The target is the putative N-acetyltransferase YhbS from Bacillota: MTQNNPIITYKANTPIDYDELNLLYESVEWTGYTDFPDKMRKLLEGSSFYISAWHTNLLVGLIRAVGDEVSILYIQDLLIRPDYQRMGIGRQLMEGMLKQHTHIRQIVLMTDDTEKTAAFYRTFNFQTTQEMGGLAFTKTNMNR

The starting binder is an antibody Fv: VH: QVQLQESGAEVMKPGASVKISCKATGYDDFLYSIEWMKQRPGGGLEYIGEIVFWSLETYYNEKFKGKATFTADTSSNTAYMQLSSLTSEDSAVYYCARIAYDTYYWGQGTTLTVSS VL: DIELTQSPATLSVTPGDSVSLSCRASQSVSDALHWYQQKSHEPPRLLIKYASTLESGIPSRFSGSGSGTDFTLSINSVETEDFGMYFCGQRYNYPITFGGGTKLEIK

Backbone model:
Amino acid sequence: MTQNNPIITYKANTPIDYDELNLLYESVEWTGYTDFPDKMRKLLEGSSFYISAWHTNLLVGLIRAVGDEVSILYIQDLLIRPDYQRMGIGRQLMEGMLKQHTHIRQIVLMTDDTEKTAAFYRTFNFQTTQEMGGLAFTKTNMNR
Amino acid sequence: QVQLQESGAEVMKPGASVKISCKATGYDDFLYSIEWMKQRPGGGLEYIGEIVFWSLETYYNEKFKGKATFTADTSSNTAYMQLSSLTSEDSAVYYCARIAYDTYYWGQGTTLTVSS
Amino acid sequence: DIELTQSPATLSVTPGDSVSLSCRASQSVSDALHWYQQKSHEPPRLLIKYASTLESGIPSRFSGSGSGTDFTLSINSVETEDFGMYFCGQRYNYPITFGGGTKLEIK
């Protein structure tokens, strides 16, 4: 039975039980997080803002960001349980995040280089750094 | 203290339109929706639909599509419901309710009477 | 649409009695079932949220139980201010739906 019209509630900066958070990350196969329980428990503590999405008592989505509340916001995670995707939850999470951060000069994210993902972020007027005439540099510490 | 203030009672003729307002005060959370319900005399509650305040997205119960239209003015925390092509079937008390987090607050209700 | 059936339609009791009101859903609503009280010429008031969580300011003589399809509102030792209408409502899937109500009246 598909979940055609679930009623989703959204909560800002509200504590999330570890088991629920872990289940969400496992549902999208982000094992780099779920394999390290101590880091997993600290993710929300280090976030400057997050919004969770719930179908009654089930955590079905999350957007979380880090920033200084003045000039920069980095959107680290936007994830939705697979069986709740394409129901507009990701859009609601992003719109809530952006509504709360209209005062921030620079909002940045990194994501998959797919046409579908790029199209999603362009609906919020994001551009790639290349399109803005700049470069983004990253360093990944694979052995954490 | 969360408070919802609806506009006053209305007496309308069939075929007219009416716009009912719902102003929310006394809250801190920006992640909220305004829901609208209908209650006929001696009857139960019917959900009309809702408007999500941070995105302005709307949902309409199929039964009320074409009858009700939701708008909002986010700067004044006021939601509006317009009812069109009024008939005697539209005579009822109309409630707004605010949903934020796990909280659920009702307005005082707006009585609409449609009579020739 | 998820249909909610309340029983009984009317419940006549004496203050001091303990009572239970039933709400049955046509399909599972998990714990997304809420209970409301409505007195004449007033808006509904939330009593119980998520099947069993008592809303702030509601007397402890009210309690809720159930999950899935079968739910119960209990009032331990009914007081005179408790007479009125009681509705259940589900917020699991769109559209939101309500039960037809149970009238609690003095015997």

The site spans a target helix carrying Q92, E95, G96, K99 and Q100, strand residues Y10 to A12, F49, I51 and H55, and loops around N5 to I7 and T56. VH covers the helix and the neighbouring strands, while VL meets the loops and H55. Numbering is sequential along each chain, and binder residues always carry VH or VL, so any bare residue is the target's. Every structure and every effect on binding here is computed, and none is measured.

The first design carries VL Y50→Q / VL Y94→F. VL Y50, in CDR-L2, rests on T56, while VL Y94, in CDR-L3, lies along N5, P6 and I7 and pairs its backbone with that of N5. In summary, the prediction is a neutral change, so the starting design remains the running best. The glutamine hydrogen-bonds to T56, the phenylalanine keeps its hold on N5 but leaves P6 and I7, and VH Y59 gains a hydrogen bond to Q92. The new polar contacts may offset the lost packing.

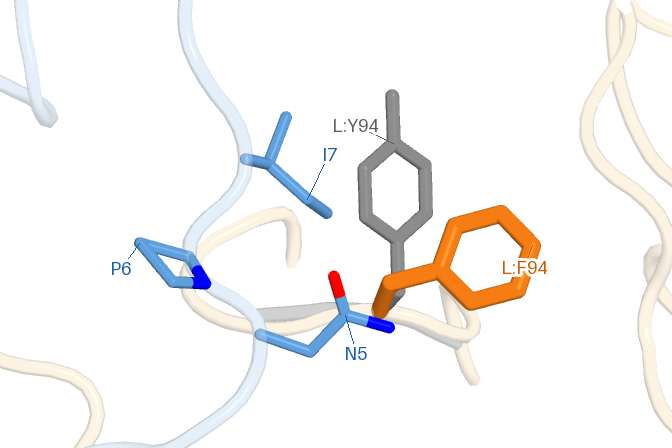
VL Y94→F beside target N5, P6 and I7, with the old side chain gray, the new one orange and the target's residues blue. Here and below, any dashes link polar atoms that lie close in one sampled model; the text follows the consensus of the predictions, so the two can differ.

Next comes VH E57→S in CDR-H2, where the glutamate hydrogen-bonds to Q92. For this mutation, the computed call is improved binding, and it becomes the running best. Serine keeps the bond to Q92, and VH Y101 gains one to the backbone of A12. A shorter side chain plausibly makes the same contact with less crowding and less flexibility to give up.

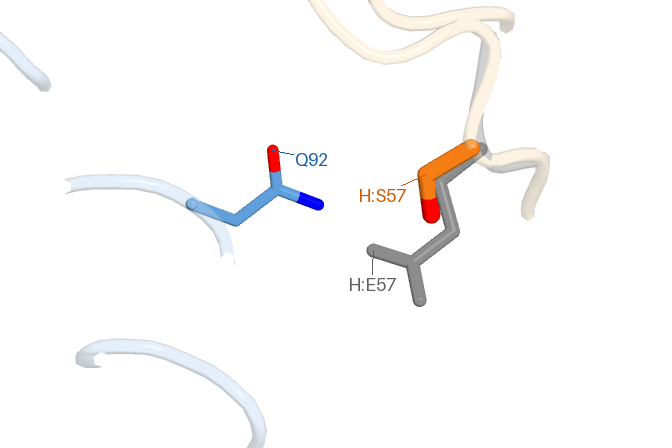
VH E57→S beside target Q92.

On that background comes VH F30→Y / VL Y50→E. VH F30, in CDR-H1, sits among F49, G96, K99 and Q100, and VL Y50 leans on T56. The takeaway is that predicted binding holds steady, and neither mutation is kept. The new tyrosine preserves the ring's packing and hydrogen-bonds to the G96 backbone, but the glutamate only grazes T56 and N57, and VH Y101 loses its bond to A12. Small gains and losses may cancel.

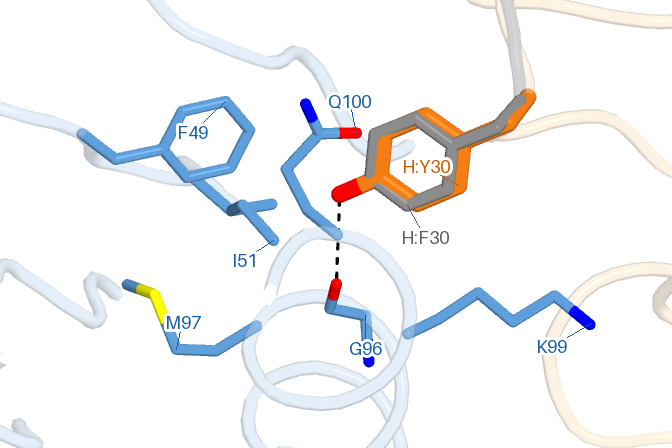
VH F30→Y among target F49, G96, K99 and Q100.

The next design is VH Y59→E / VL Y92→R. VH Y59, in CDR-H2, just brushes N5. VL Y92, in CDR-L3, lies against H55 and uses its backbone to hydrogen-bond to H55 and to the I7 backbone. The prediction amounts to a large setback, and the pair is dropped. The complex cannot be placed with confidence, so there are no new contacts to read. Replacing a packed ring with a flexible cation is a reasonable suspect, though the added glutamate could also be responsible.

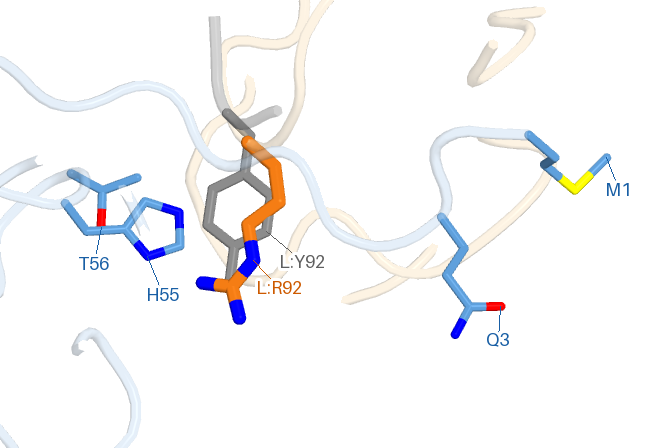
VL Y92→R with target M1, Q3, H55 and T56.

VH Y101→I / VL D31→R alters CDR-H3 and CDR-L1. The tyrosine lies against K11 and bonds to the A12 backbone, and the aspartate hydrogen-bonds to N57. Modelled binding is greatly weakened relative to the running best, which stays in place. The Fv adopts a different pose, with the isoleucine against D17 and the arginine in salt bridges with D19 and E26. The charge reversal may draw the binder toward that acidic patch, but its effect cannot be separated from the loss of the tyrosine.

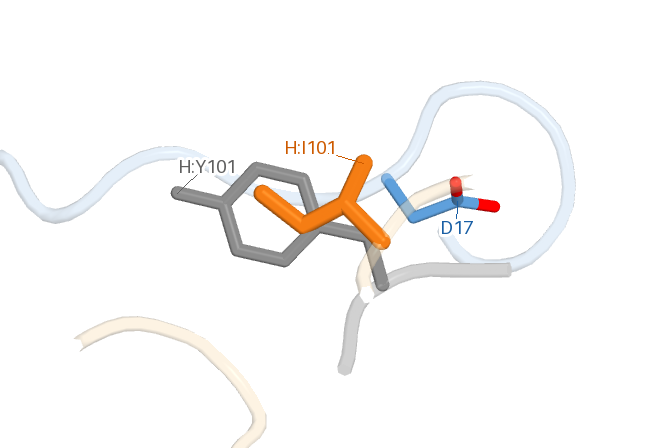
VH Y101→I near target D17, with the old binder laid onto the new pose.

Then comes VH V52→K / VH Y101→E. The valine, in CDR-H2, hardly reaches Q92, while the tyrosine has its contacts with K11 and A12. The takeaway here is that predicted binding improves, and both mutations join VH E57→S in the running best. The lysine lies against Q92, whereas the glutamate only skims T14. Lysine's long aliphatic stem may fill space beside the helix, and an acid may suit the neighbourhood of K11, but neither mutation can be credited alone.

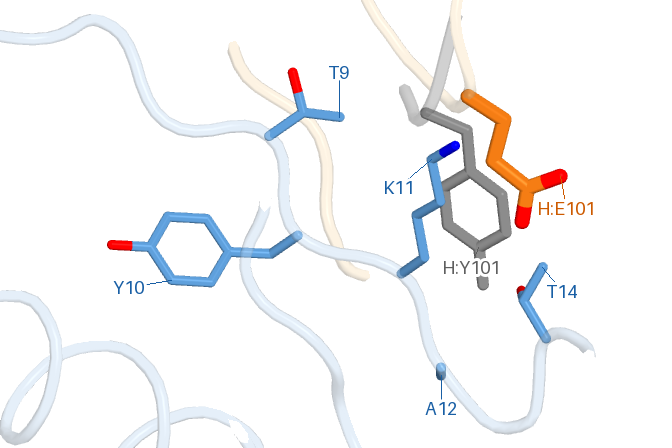
VH Y101→E beside target T9, Y10, K11, A12 and T14.

VH F30→P / VH T103→D replaces the ring lodged among F49, G96, K99 and Q100, along with a CDR-H3 threonine that has no lasting contact with the target. In sum, this is a neutral change in the prediction, and it is not carried forward. Proline touches only Q100, the aspartate still finds no stable partner, and VH K52 now reaches Y10. That contact might compensate, but the contacts do not really explain why losing so much packing costs so little.

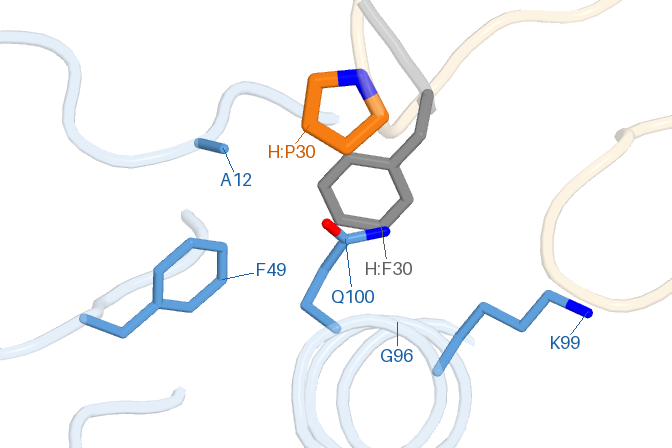
VH F30→P with target A12, F49, G96, K99 and Q100.

In VL D31→N / VL I96→V, the aspartate by now only brushes T56 and N57, and the CDR-L3 isoleucine rests against I7. Computed binding is essentially unchanged relative to the running best, which is retained. The asparagine is as peripheral as the aspartate, and valine, a carbon shorter, scarcely reaches I7. Close packing from this side chain appears dispensable.

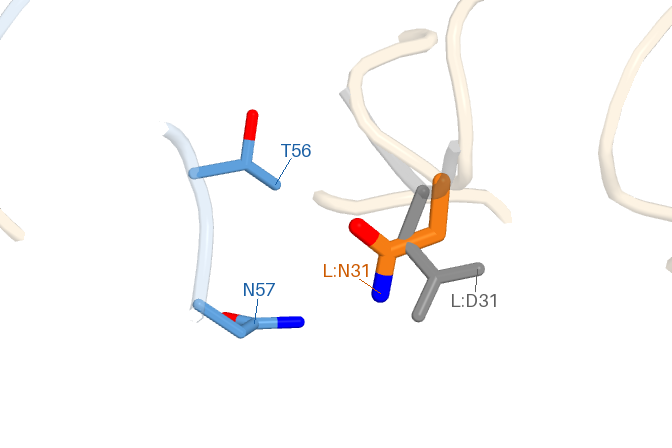
VL D31→N beside target T56 and N57.

VL D31→N is then made alone, removing the charge from the residue that skirts T56 and N57. The upshot is that predicted binding holds steady, and the aspartate stays. The amide makes the same glancing contacts, so the negative charge seems unimportant here. This also suggests that the previous pair hides no sizeable opposing effects.

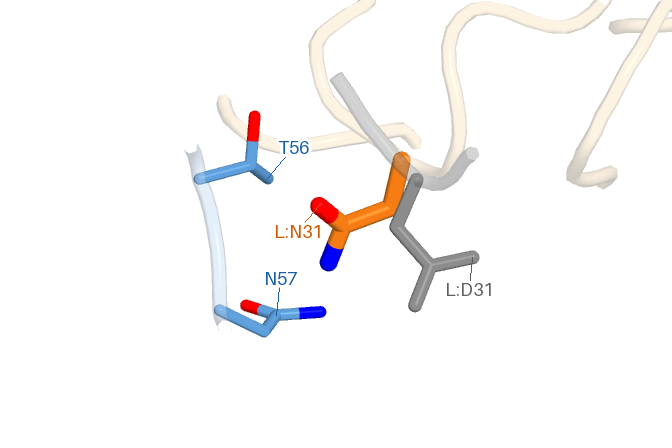
VL D31→N as a single mutation, with target T56 and N57.

VL Y92→S / VL Y94→V exchanges both CDR-L3 tyrosines, the first lying on H55 and T56 and the second along N5, P6 and I7. The predicted result is a setback, and the tyrosines are kept. The backbone hydrogen bonds from both positions survive, but serine gives up the packing and valine misses P6. VL A32 and VL Y50 also come away from T56, and VL N93 loses a hydrogen bond to H55. One or both rings probably help seat VL in a way that backbone pairing alone cannot.

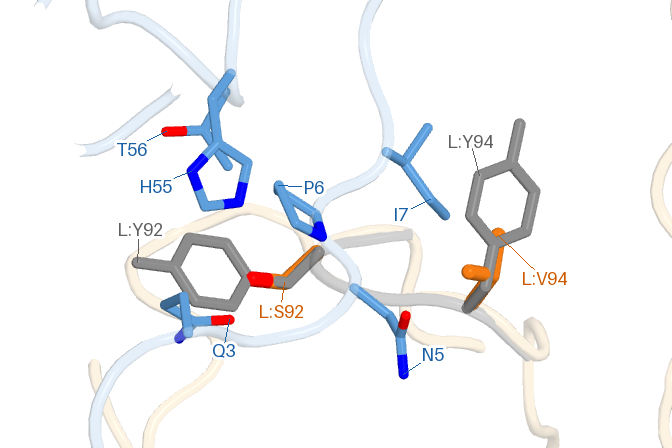
VL Y92→S / VL Y94→V with target N5, P6, I7, H55 and T56.

The following design is VH S55→T / VL I96→P. The CDR-H2 serine hydrogen-bonds to Q92 and touches E95, and the isoleucine meets I7. The computed call is weakened binding, so the running best stands. Locally little is lost, since threonine keeps the serine's contacts and adds packing against Q92, and proline still meets I7. Further off, VH F30 leaves K99, VL A32 leaves T56, and VL N93 loses its bond to H55. Either the added methyl or proline's backbone constraint could be nudging the whole Fv.

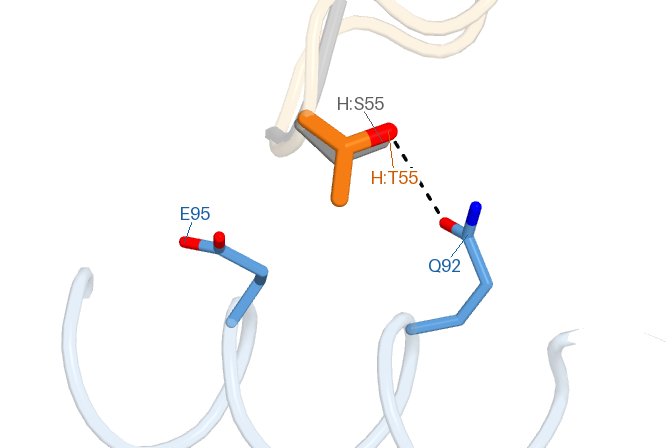
VH S55→T beside target Q92 and E95.

VH E101→S / VL Y50→F changes the glutamate at the fringe of T14 and the tyrosine lying on T56. The takeaway is that modelled binding stays level, and neither is adopted. Serine lightly touches T9 and K11, and phenylalanine covers T56 as before. Apparently neither the acid in CDR-H3 nor the hydroxyl in CDR-L2 is essential.

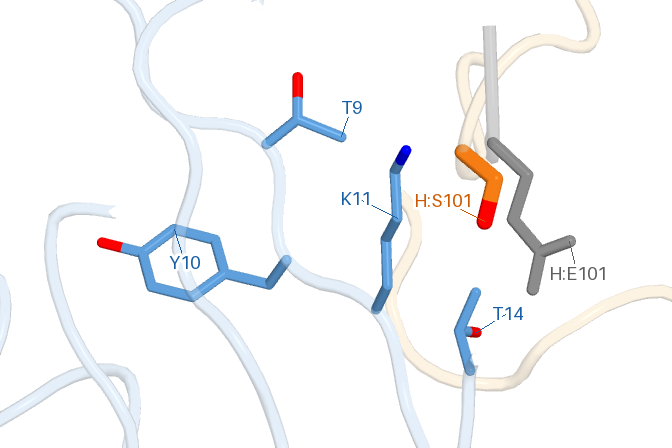
VH E101→S near target T9, Y10, K11 and T14.

VL S30→D puts an acid in CDR-L1, where the serine makes only passing contact with T56. In summary, it is a neutral change by prediction, and the serine remains. The aspartate is just as loosely engaged with T56, probably because this rim position leaves its charge in solvent.

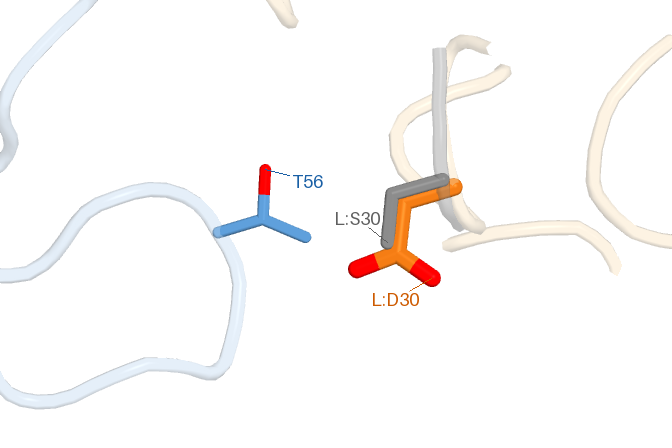
VL S30→D beside target T56.

VH W54→F / VL Y50→W shrinks one aromatic and enlarges another. VH W54, in CDR-H2, nestles against Y10, Q92, E95 and G96 and hydrogen-bonds to Q92, including its backbone, while VL Y50 covers T56. Predicted binding is weakened relative to the running best, and the pair is set aside. Phenylalanine keeps the packing but loses the hydrogen bonds, and the new tryptophan sits on T56 while VL A32 loses touch with it. The missing indole NH is a likely cause, although extra bulk in CDR-L2 may contribute.

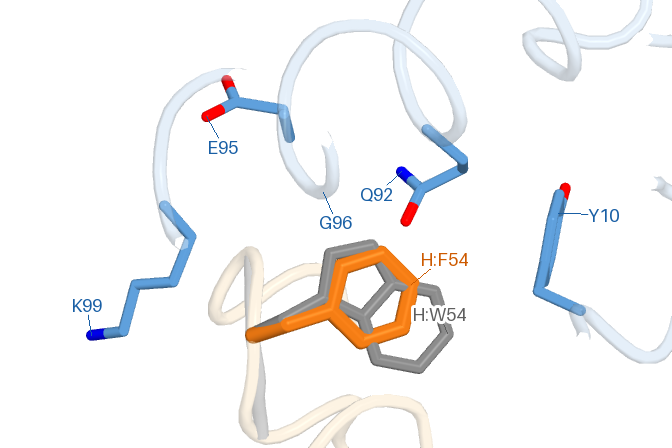
VH W54→F among target Y10, Q92, E95, G96 and K99.

VL N93→H replaces the CDR-L3 asparagine that lies against N5 and hydrogen-bonds to H55. The upshot is that binding is expected to hold steady, and the running best is unaltered. Histidine bonds to Q3 instead and lies against both N5 and P6, which looks like an even trade of polar partners.

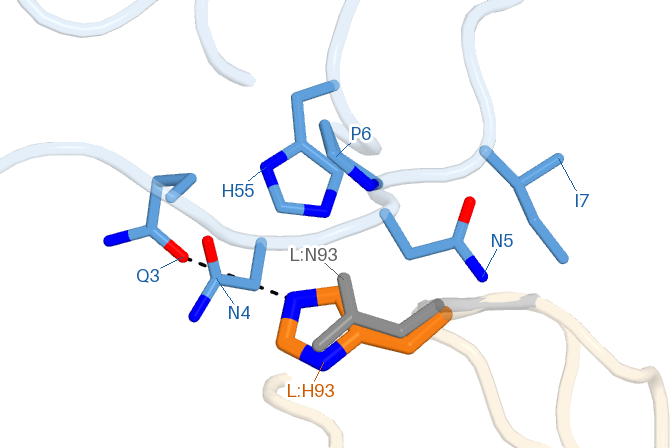
VL N93→H with target Q3, N5, P6 and H55.

VH S57→D returns an acid to the CDR-H2 position where serine hydrogen-bonds to Q92. The prediction comes to a neutral change, and serine is kept. Aspartate bonds to Q92 too. Since a short acid does about as well as serine, the earlier gain over glutamate more likely reflects length than charge, though VH K52 has since been added nearby.

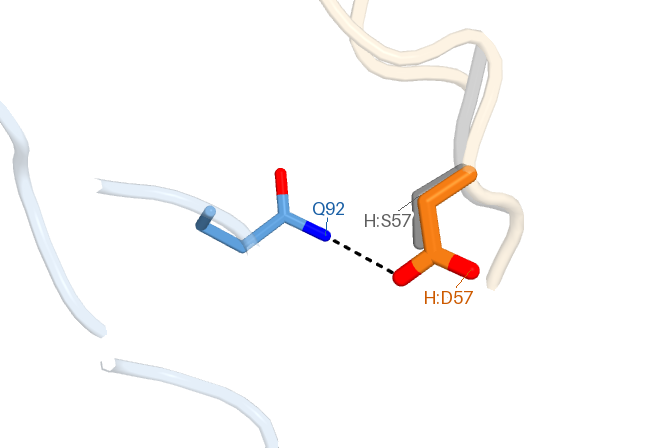
VH S57→D beside target Q92.

VH D102→E lengthens a CDR-H3 aspartate that forms a salt bridge with K11 in the starting design but only grazes it in the running best. The computed call is essentially unchanged binding, and the mutation is not taken up. Glutamate also just brushes K11, so extra reach alone seems insufficient to restore the ion pair.

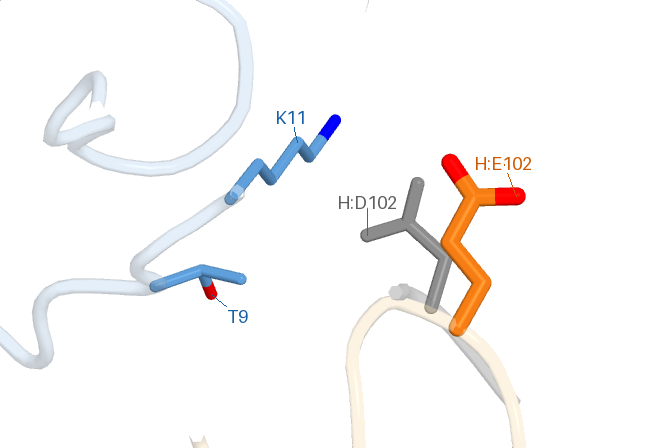
VH D102→E near target T9 and K11.

The best design overall carries VH V52→K / VH E57→S / VH Y101→E, has a confidently modelled interface and is predicted to bind better than the start: VH: QVQLQESGAEVMKPGASVKISCKATGYDDFLYSIEWMKQRPGGGLEYIGEIKFWSLSTYYNEKFKGKATFTADTSSNTAYMQLSSLTSEDSAVYYCARIAEDTYYWGQGTTLTVSS VL: DIELTQSPATLSVTPGDSVSLSCRASQSVSDALHWYQQKSHEPPRLLIKYASTLESGIPSRFSGSGSGTDFTLSINSVETEDFGMYFCGQRYNYPITFGGGTKLEIK

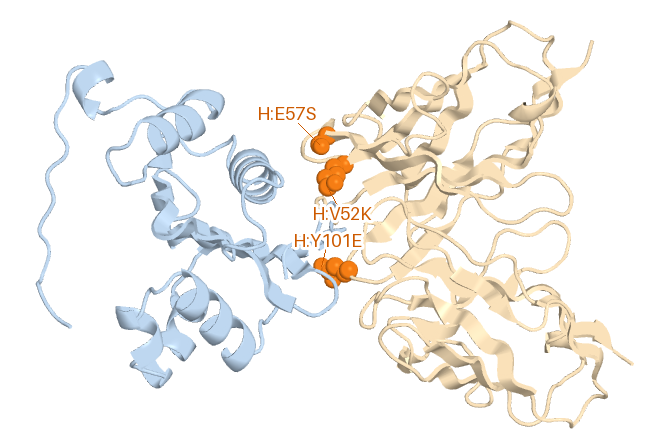
The whole final complex, with the target pale blue, the binder pale orange and the side chains that differ from the start as orange spheres.

The predictions favor a binder that gathers CDR-H2 around Q92 on the target helix. That means tryptophan at VH 54 for packing and hydrogen bonding, serine at VH 55, a short polar residue such as serine or aspartate at VH 57, and lysine at VH 52, whose benefit is seen only together with VH Y101→E. Alongside, VH L31, which is never varied, covers Y10, K11, A12 and I51. VH F30 bridges F49 and the helix, although designs with tyrosine or proline there fare about as well.

On the other side, the predictions favor CDR-L3 pairing its backbone with N5 and I7, with aromatic rings at VL 92 and VL 94. There is more latitude at VL 30, VL 50, VL 93 and VH 102, and VH 101 accepts serine as well as glutamate.

The changes to avoid are known only as pairs: shrinking both CDR-L3 tyrosines, VH W54→F / VL Y50→W, and VH S55→T / VL I96→P. The largest predicted losses come from VH Y59→E / VL Y92→R and VH Y101→I / VL D31→R, each of which places an arginine in a VL loop facing the target while removing aromatic packing.